Target: GIY-YIG domain-containing protein from Eubacteriales.

Target sequence: MGYWVYLARCGNNTIYTGATTDLLRRVKEHNSGTSRGKGAKYTASHLPVTLAQAWKVGSWSEALRLEHAIKRCLRMEKDQLIMQPERIYKLAERRNLSFSVLEVSQDLINLTD

Starting binder: MSLRELIEELLFRRFLREAREAGERRDPERMFEVLVELAEQIPEPTEEVEEALEEVQDALQELEEALAEQ

Co-folded model of the target and the binder:
């Protein structure tokens, strides 16, 4: 079972941070437009939503904690995480987060298309 | 229904109540704490629990964005 924290680029060039167990389902939900109540309000107003980066962790609580930490980053830091996803390890150390599994999944992002 | 399943359902009902109360108080840090607590107590959530967690998480994000604009 995978738990994912992700950064998605919105149509207005802003970055949305989220957590999910199914990246493809969640990106599809964001892009529904006239959402059946499943997408976030923000992303529904700024389509299209494309997956920019994702990280796999070992539990839902770890995903929520990592999402919270990323959400508090400045835009420049989010851009760095997208371009150099291994920077997630320094963020986790800085926030005293411990994970049972932490993987950088750039290859999975390439498969979501 | 096994005892474990009953305990998990009672925890889930408590979680929903506590998250709703925190949202009504506009207390996003408490909403976050409730989400993490439930996720730690139900390590393999059902599809229904997972969907509810995502809905609360989305509501939490919208609350945090609204408060940041004040």

All structures and outcomes here are computed predictions, and no binding was measured.

## Candidate 1

Phe32→Ser, Leu35→Tyr and Glu50→Tyr leave the predicted hold on the target looser than the starting binder's. Phe32 originally packs against target Leu64, Arg65 and His68, Leu35 grazes target Leu64, and Glu50 pairs with target Arg25. The variant cannot be placed reliably, so its contacts are unknown. The start remains the working design.

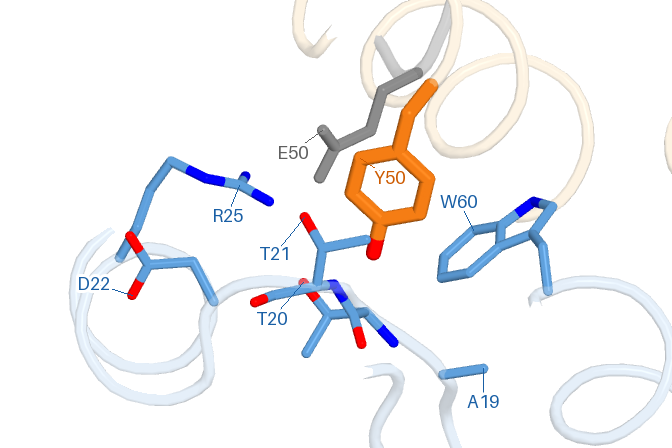
Glu50→Tyr overlaid on the earlier pose, with the old side chain gray, the new one orange and target residues, including Thr21 and Arg25, blue. These views use one predicted model apiece and draw its polar contacts as dashes; the text counts only contacts that most of the models share.

## Candidate 2

The Glu62→Ser variant is predicted to bind about as strongly as the working design, which stays. Serine gives up glutamate's packing and backbone hydrogen bond with target Lys41, suggesting that these contacts are dispensable.

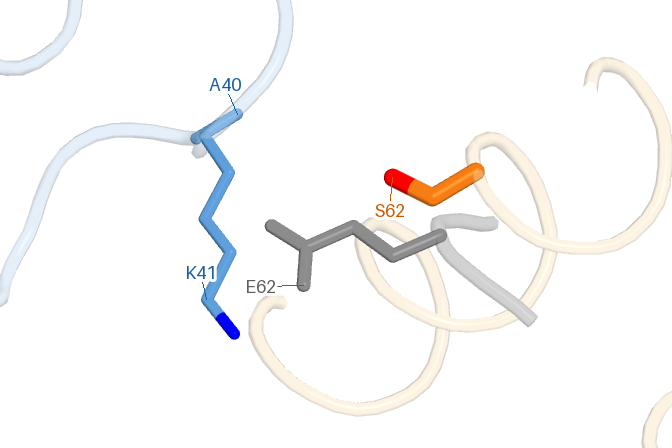
Glu62→Ser beside target Ala40 and Lys41.

## Candidate 3

Introduced into helix 3, Gln57→Met is a large improvement for predicted binding. Glutamine packs against target Leu64 and Glu67 and hydrogen-bonds to the latter; methionine lies against target Glu67 and His68. The pose shifts, bringing binder Glu44 and Pro45 onto target Met1 and Thr21. A flexible nonpolar chain seems to fit better here than an amide. Met57 enters the working design.

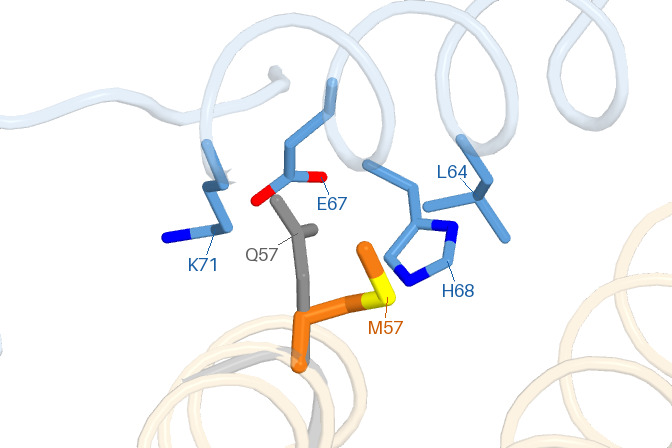
Gln57→Met near target Glu67 and His68, with the old binder overlaid on the new pose.

## Candidate 4

Once Met57→Val is made, the binder is expected to grip more loosely than the working design. Valine keeps target Glu67 but trades His68 for Lys71, and binder Glu64 also stops packing against target His68. The short, branched side chain probably lacks methionine's reach.

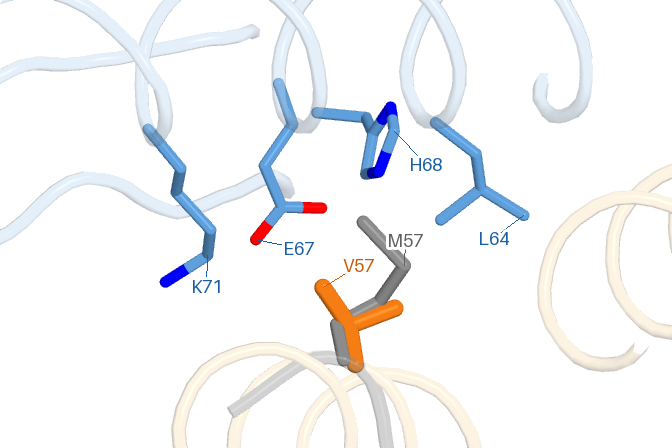
Met57→Val with target Glu67, His68 and Lys71.

## Candidate 5

Val36→Asn, Glu40→Thr and Met57→Asn leave the modelled hold far looser than the working design's. In helix 2, position 36 loses its packing against target Arg65, while position 40 stays marginal. Asn57 hydrogen-bonds to target Glu67 but misses His68, and the pose shifts. Lost nonpolar packing may be responsible, though no mutation is isolated.

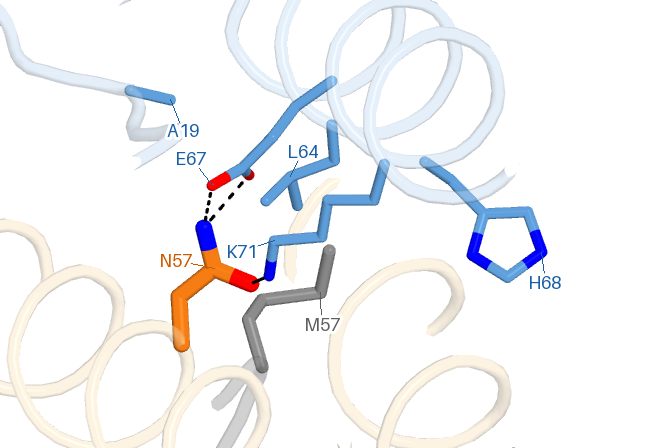
Met57→Asn among target Leu64, Glu67 and His68.

## Candidate 6

The Glu50→Gln variant is predicted to bind far less strongly than the working design. From helix 3, Glu50 hydrogen-bonds to target Thr20 and Thr21 and forms a salt bridge with Arg25. Glutamine retains only target Thr21 and Trp60, and the binder shifts, losing loop contacts at positions 43–45. Since the size hardly changes, the carboxylate appears to be what matters.

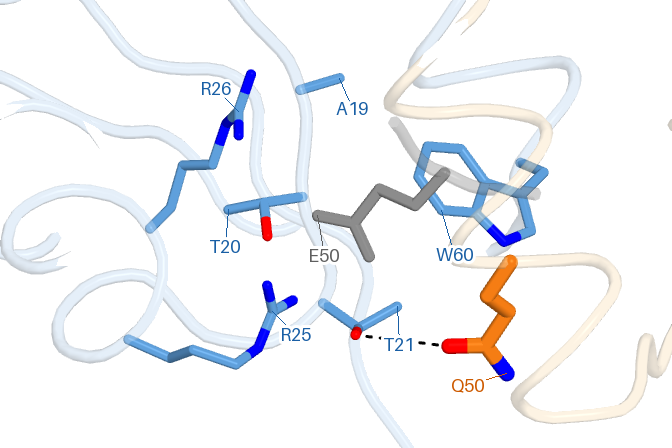
Glu50→Gln facing target Thr20, Thr21 and Arg25.

## Candidate 7

Together, Val36→Ser, Glu40→Thr and Met57→Lys are a large setback for computed binding. Ser36 only brushes target Arg65, and Thr40 makes no lasting contact. Lys57 gains a salt bridge to target Glu67 but leaves His68. This candidate alone cannot apportion the loss.

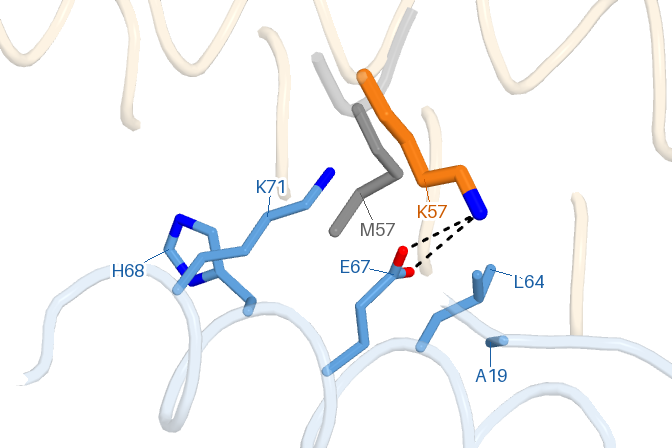
Met57→Lys near target Leu64, Glu67 and His68.

## Candidate 8

With Glu54→Val, the predicted grip is about as tight as that of the working design, which is retained. This helix 3 position loses a hydrogen bond to target Tyr16 and a salt bridge to target Arg26, so those bonds apparently bring little net benefit.

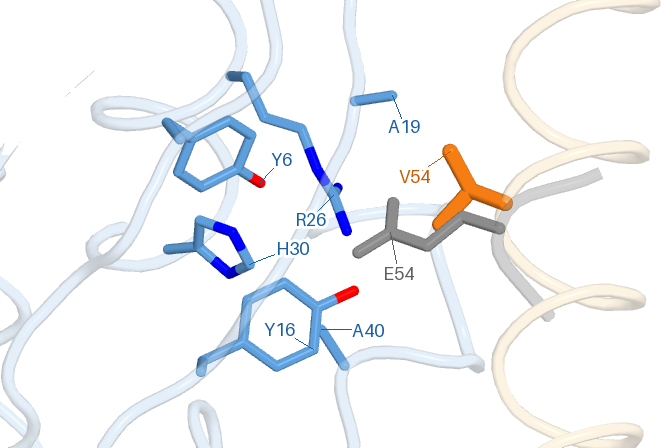
Glu54→Val beside target Tyr16, Ala19 and Arg26.

## Candidate 9

Glu50→His leaves the computed hold far looser than the working design's. Histidine rests against target Thr21 and Trp60 without glutamate's hydrogen bonds or salt bridge. The pose again shifts and loop contacts disappear, suggesting that packing cannot replace this polar anchor.

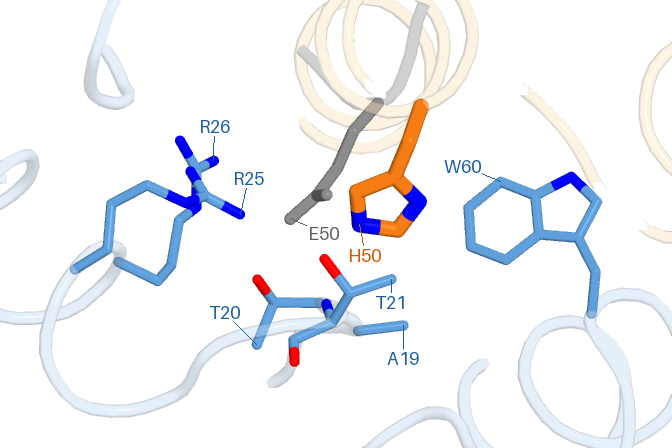
Glu50→His with target Thr21, Arg25 and Trp60.

## Candidate 10

The variant carrying only Met57→Lys is predicted to bind far more weakly than the working design. Lysine again pairs with target Glu67 and loses His68, while binder Asp58 loses target Tyr16. The new salt bridge probably fails to repay the cost of placing a charge where methionine packs.

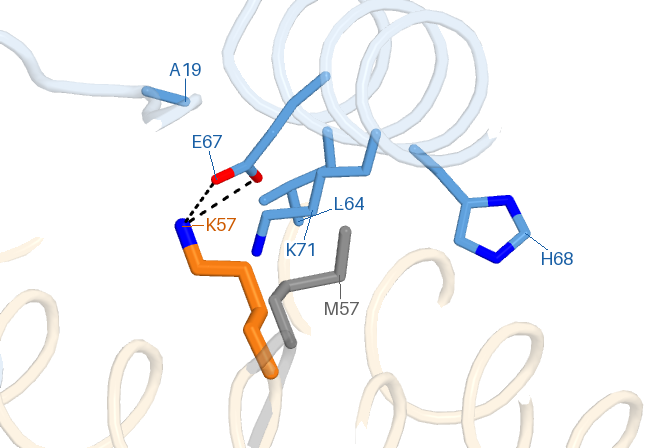
Met57→Lys among target Glu67, His68 and Lys71.

## Candidate 11

Introduced together, Ala39→Tyr, Glu50→Met and Glu51→Gly are a large setback for predicted binding. No dependable pose emerges. Tyrosine might crowd target Trp60 and Ser61, where Ala39 sits; methionine removes the anchoring carboxylate; and glycine might destabilize helix 3.

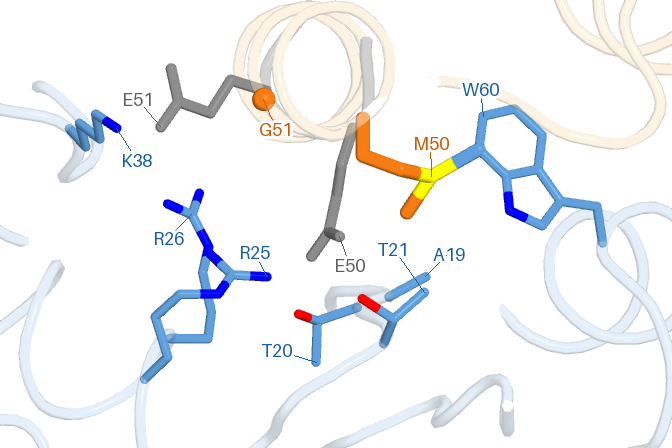
Glu50→Met and Glu51→Gly near target Thr21, Arg25 and Lys38.

## Candidate 12

Once Leu60→Gln is made, the expected grip is far looser than the working design's. Leucine only skims target His68, and glutamine skims His68 and Lys71, so direct contacts do not explain the result. Binder Glu44, Pro45 and Glu47 lose packing, hinting at an indirect effect on how helix 3 sits.

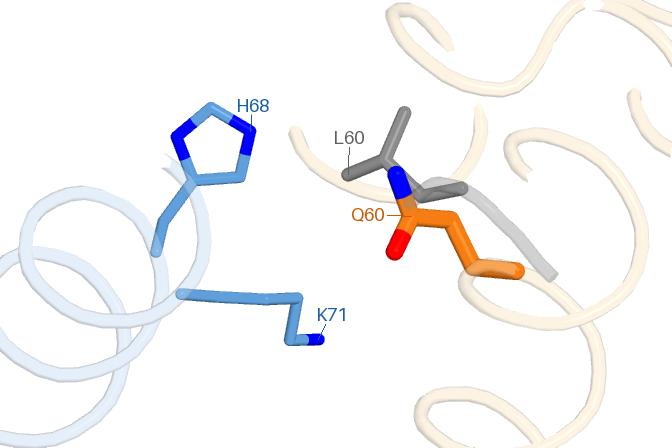
Leu60→Gln beside target His68 and Lys71.

## Candidate 13

Ala39→Glu, Glu50→Leu and Glu51→Asp leave the predicted hold far looser than the working design's. The binder's placement is uncertain. Losing the Glu50 network or putting a charge beside target Trp60 could each contribute, but the three mutations cannot be separated here.

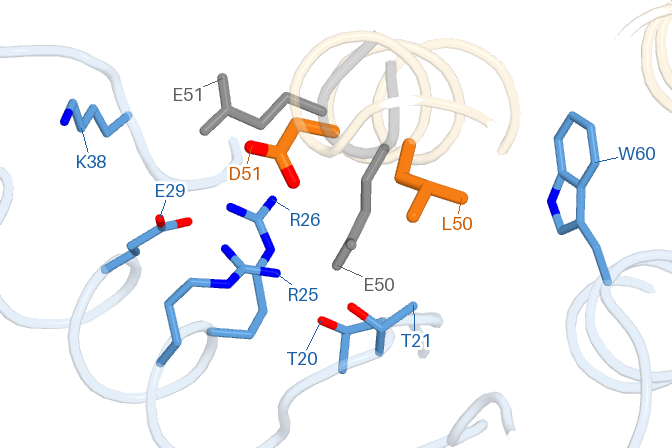
Glu50→Leu and Glu51→Asp with target Thr21, Arg25 and Arg26.

## Candidate 14

The variant with Glu51→Asp alone is predicted to bind more strongly than the working design. Glutamate hardly reaches target Lys38; aspartate packs against it and forms a salt bridge with target Arg26. The shorter chain seems to place its charge better, despite nearby target Glu29. Binder Glu54 meanwhile moves from target Tyr16 and Arg26 to Ala19, near Glu67. Asp51 is carried forward.

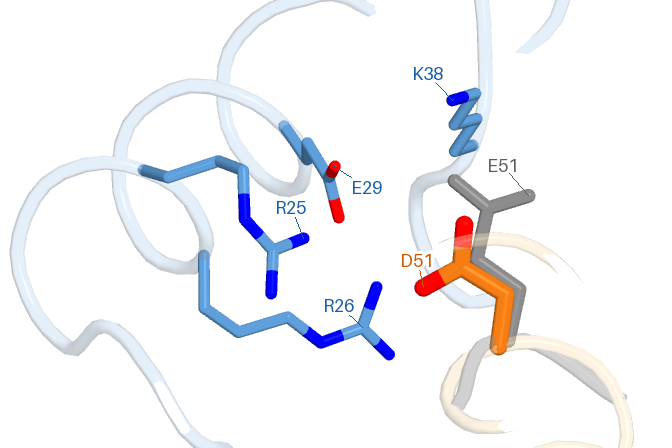
Glu51→Asp among target Arg26, Glu29 and Lys38.

## Candidate 15

In this binder, Glu40→His, Ile42→Val and Glu64→Tyr are a large setback for modelled binding. Positions 40 and 42 remain peripheral. Tyr64 packs against target His68 and Arg72 but lacks glutamate's hydrogen bond to His68, and binder Gln61 loses one to target Lys71. These polar losses may contribute, though the cause is unresolved.

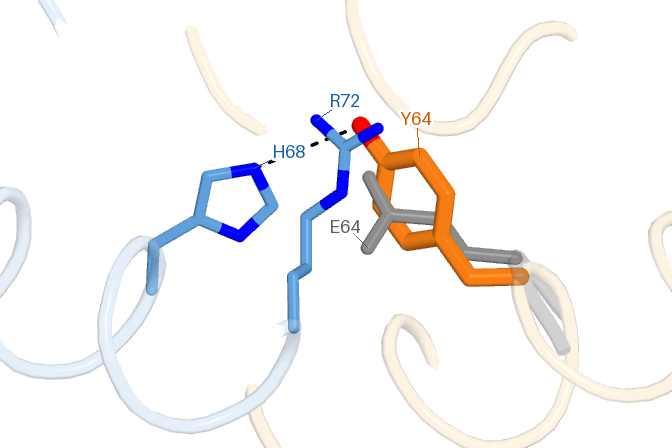
Glu64→Tyr beside target His68 and Arg72.

## Candidate 16

With Glu40→Lys, Glu54→Arg and Met57→Arg, the binder is expected to grip far more loosely than the working design. Each new positive charge meets another: Lys40 near target Arg65, Arg54 near target Arg25 and Arg26, and Arg57 near target Lys71. Repulsion and lost methionine packing plausibly outweigh Arg57's salt bridge to target Glu67.

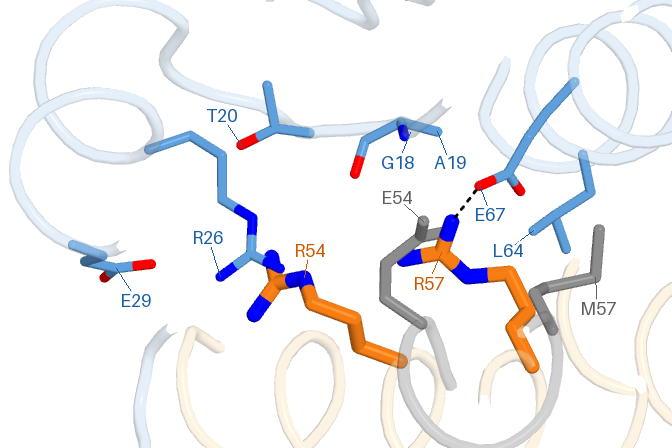
Glu54→Arg and Met57→Arg near target Arg26 and Glu67.

## Candidate 17

Glu47→Phe, Asp58→Asn and Glu64→Lys leave the computed hold far looser than the working design's. Phe47 forfeits salt bridges to target Arg25 and Lys38. Asn58 replaces a salt bridge to target Lys71 with a hydrogen bond, and Lys64 leaves target His68 for the like-charged Arg72. Removing three acids from helix 3 probably spoils its match to this basic surface.

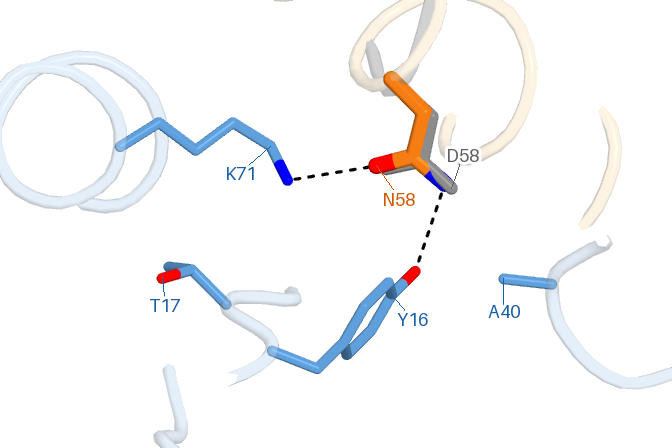
Asp58→Asn with target Tyr16 and Lys71.

## Candidate 18

The variant combining Glu47→Arg, Leu53→Val and Glu54→Gln is predicted to bind more strongly than the working design. Val53 keeps target Trp60 and adds Leu64. Gln54 keeps the backbone hydrogen bond to target Ala19 and replaces a like-charge encounter with target Glu67 by a hydrogen bond. Arg47 loses glutamate's salt bridges but still lies against target Arg25. The gains at 53 and 54 look favorable, although neither is isolated. All three mutations join the working design.

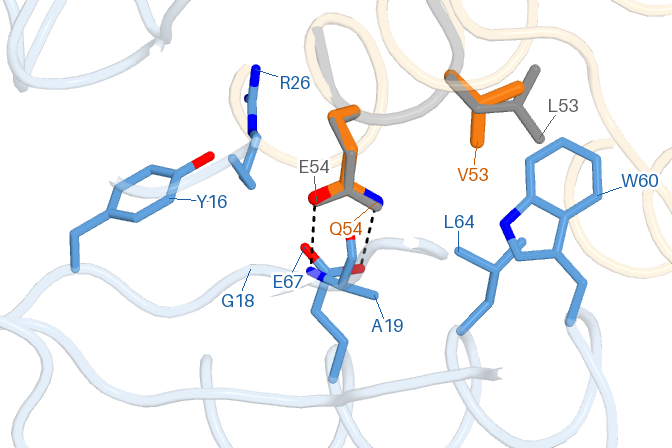
Glu54→Gln and Leu53→Val among target Ala19, Trp60, Leu64 and Glu67.

## Candidate 19

Introduced into this binder, Arg47→Ala is a roughly neutral change for predicted binding. Alanine still touches target Arg25, without the like charge, and binder Asp51 gains a salt bridge to that residue. Arginine therefore seems unnecessary, but the working design stays unchanged.

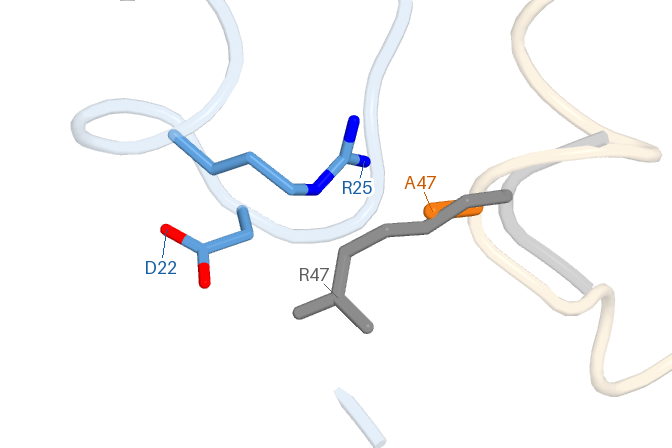
Arg47→Ala beside target Asp22 and Arg25.

## Overall design and target preferences

Candidate 18 is the best design, with far stronger predicted binding than the start. It carries Glu47→Arg, Glu51→Asp, Leu53→Val, Glu54→Gln and Gln57→Met.

Final sequence: MSLRELIEELLFRRFLREAREAGERRDPERMFEVLVELAEQIPEPTREVEDAVQEVMDALQELEEALAEQ

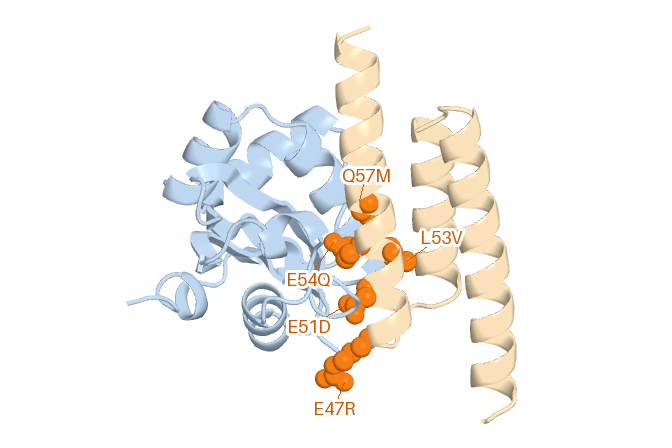
The final complex, with the target pale blue, the binder pale orange and side chains that differ from the start as orange spheres.

The predictions favor two anchors on binder helix 3: glutamate at 50 for target Thr20, Thr21 and Arg25, and methionine at 57 against target Leu64, Glu67 and His68. Aspartate at 51 adds a salt bridge to target Arg26. Support for Val53, Gln54 and the acids at 58 and 64 comes only from combined mutations. The same holds for nonpolar Phe32, Val36 and small Ala39 on helix 2, which cover the target helix from Trp60 to His68.

Binder positions 47, 54 and 62 each tolerate a smaller, uncharged side chain. The predictions disfavor replacing Glu50, putting short, polar or charged residues at 57, exchanging Leu60 for glutamine, and adding several positive charges opposite the target's arginines and lysines.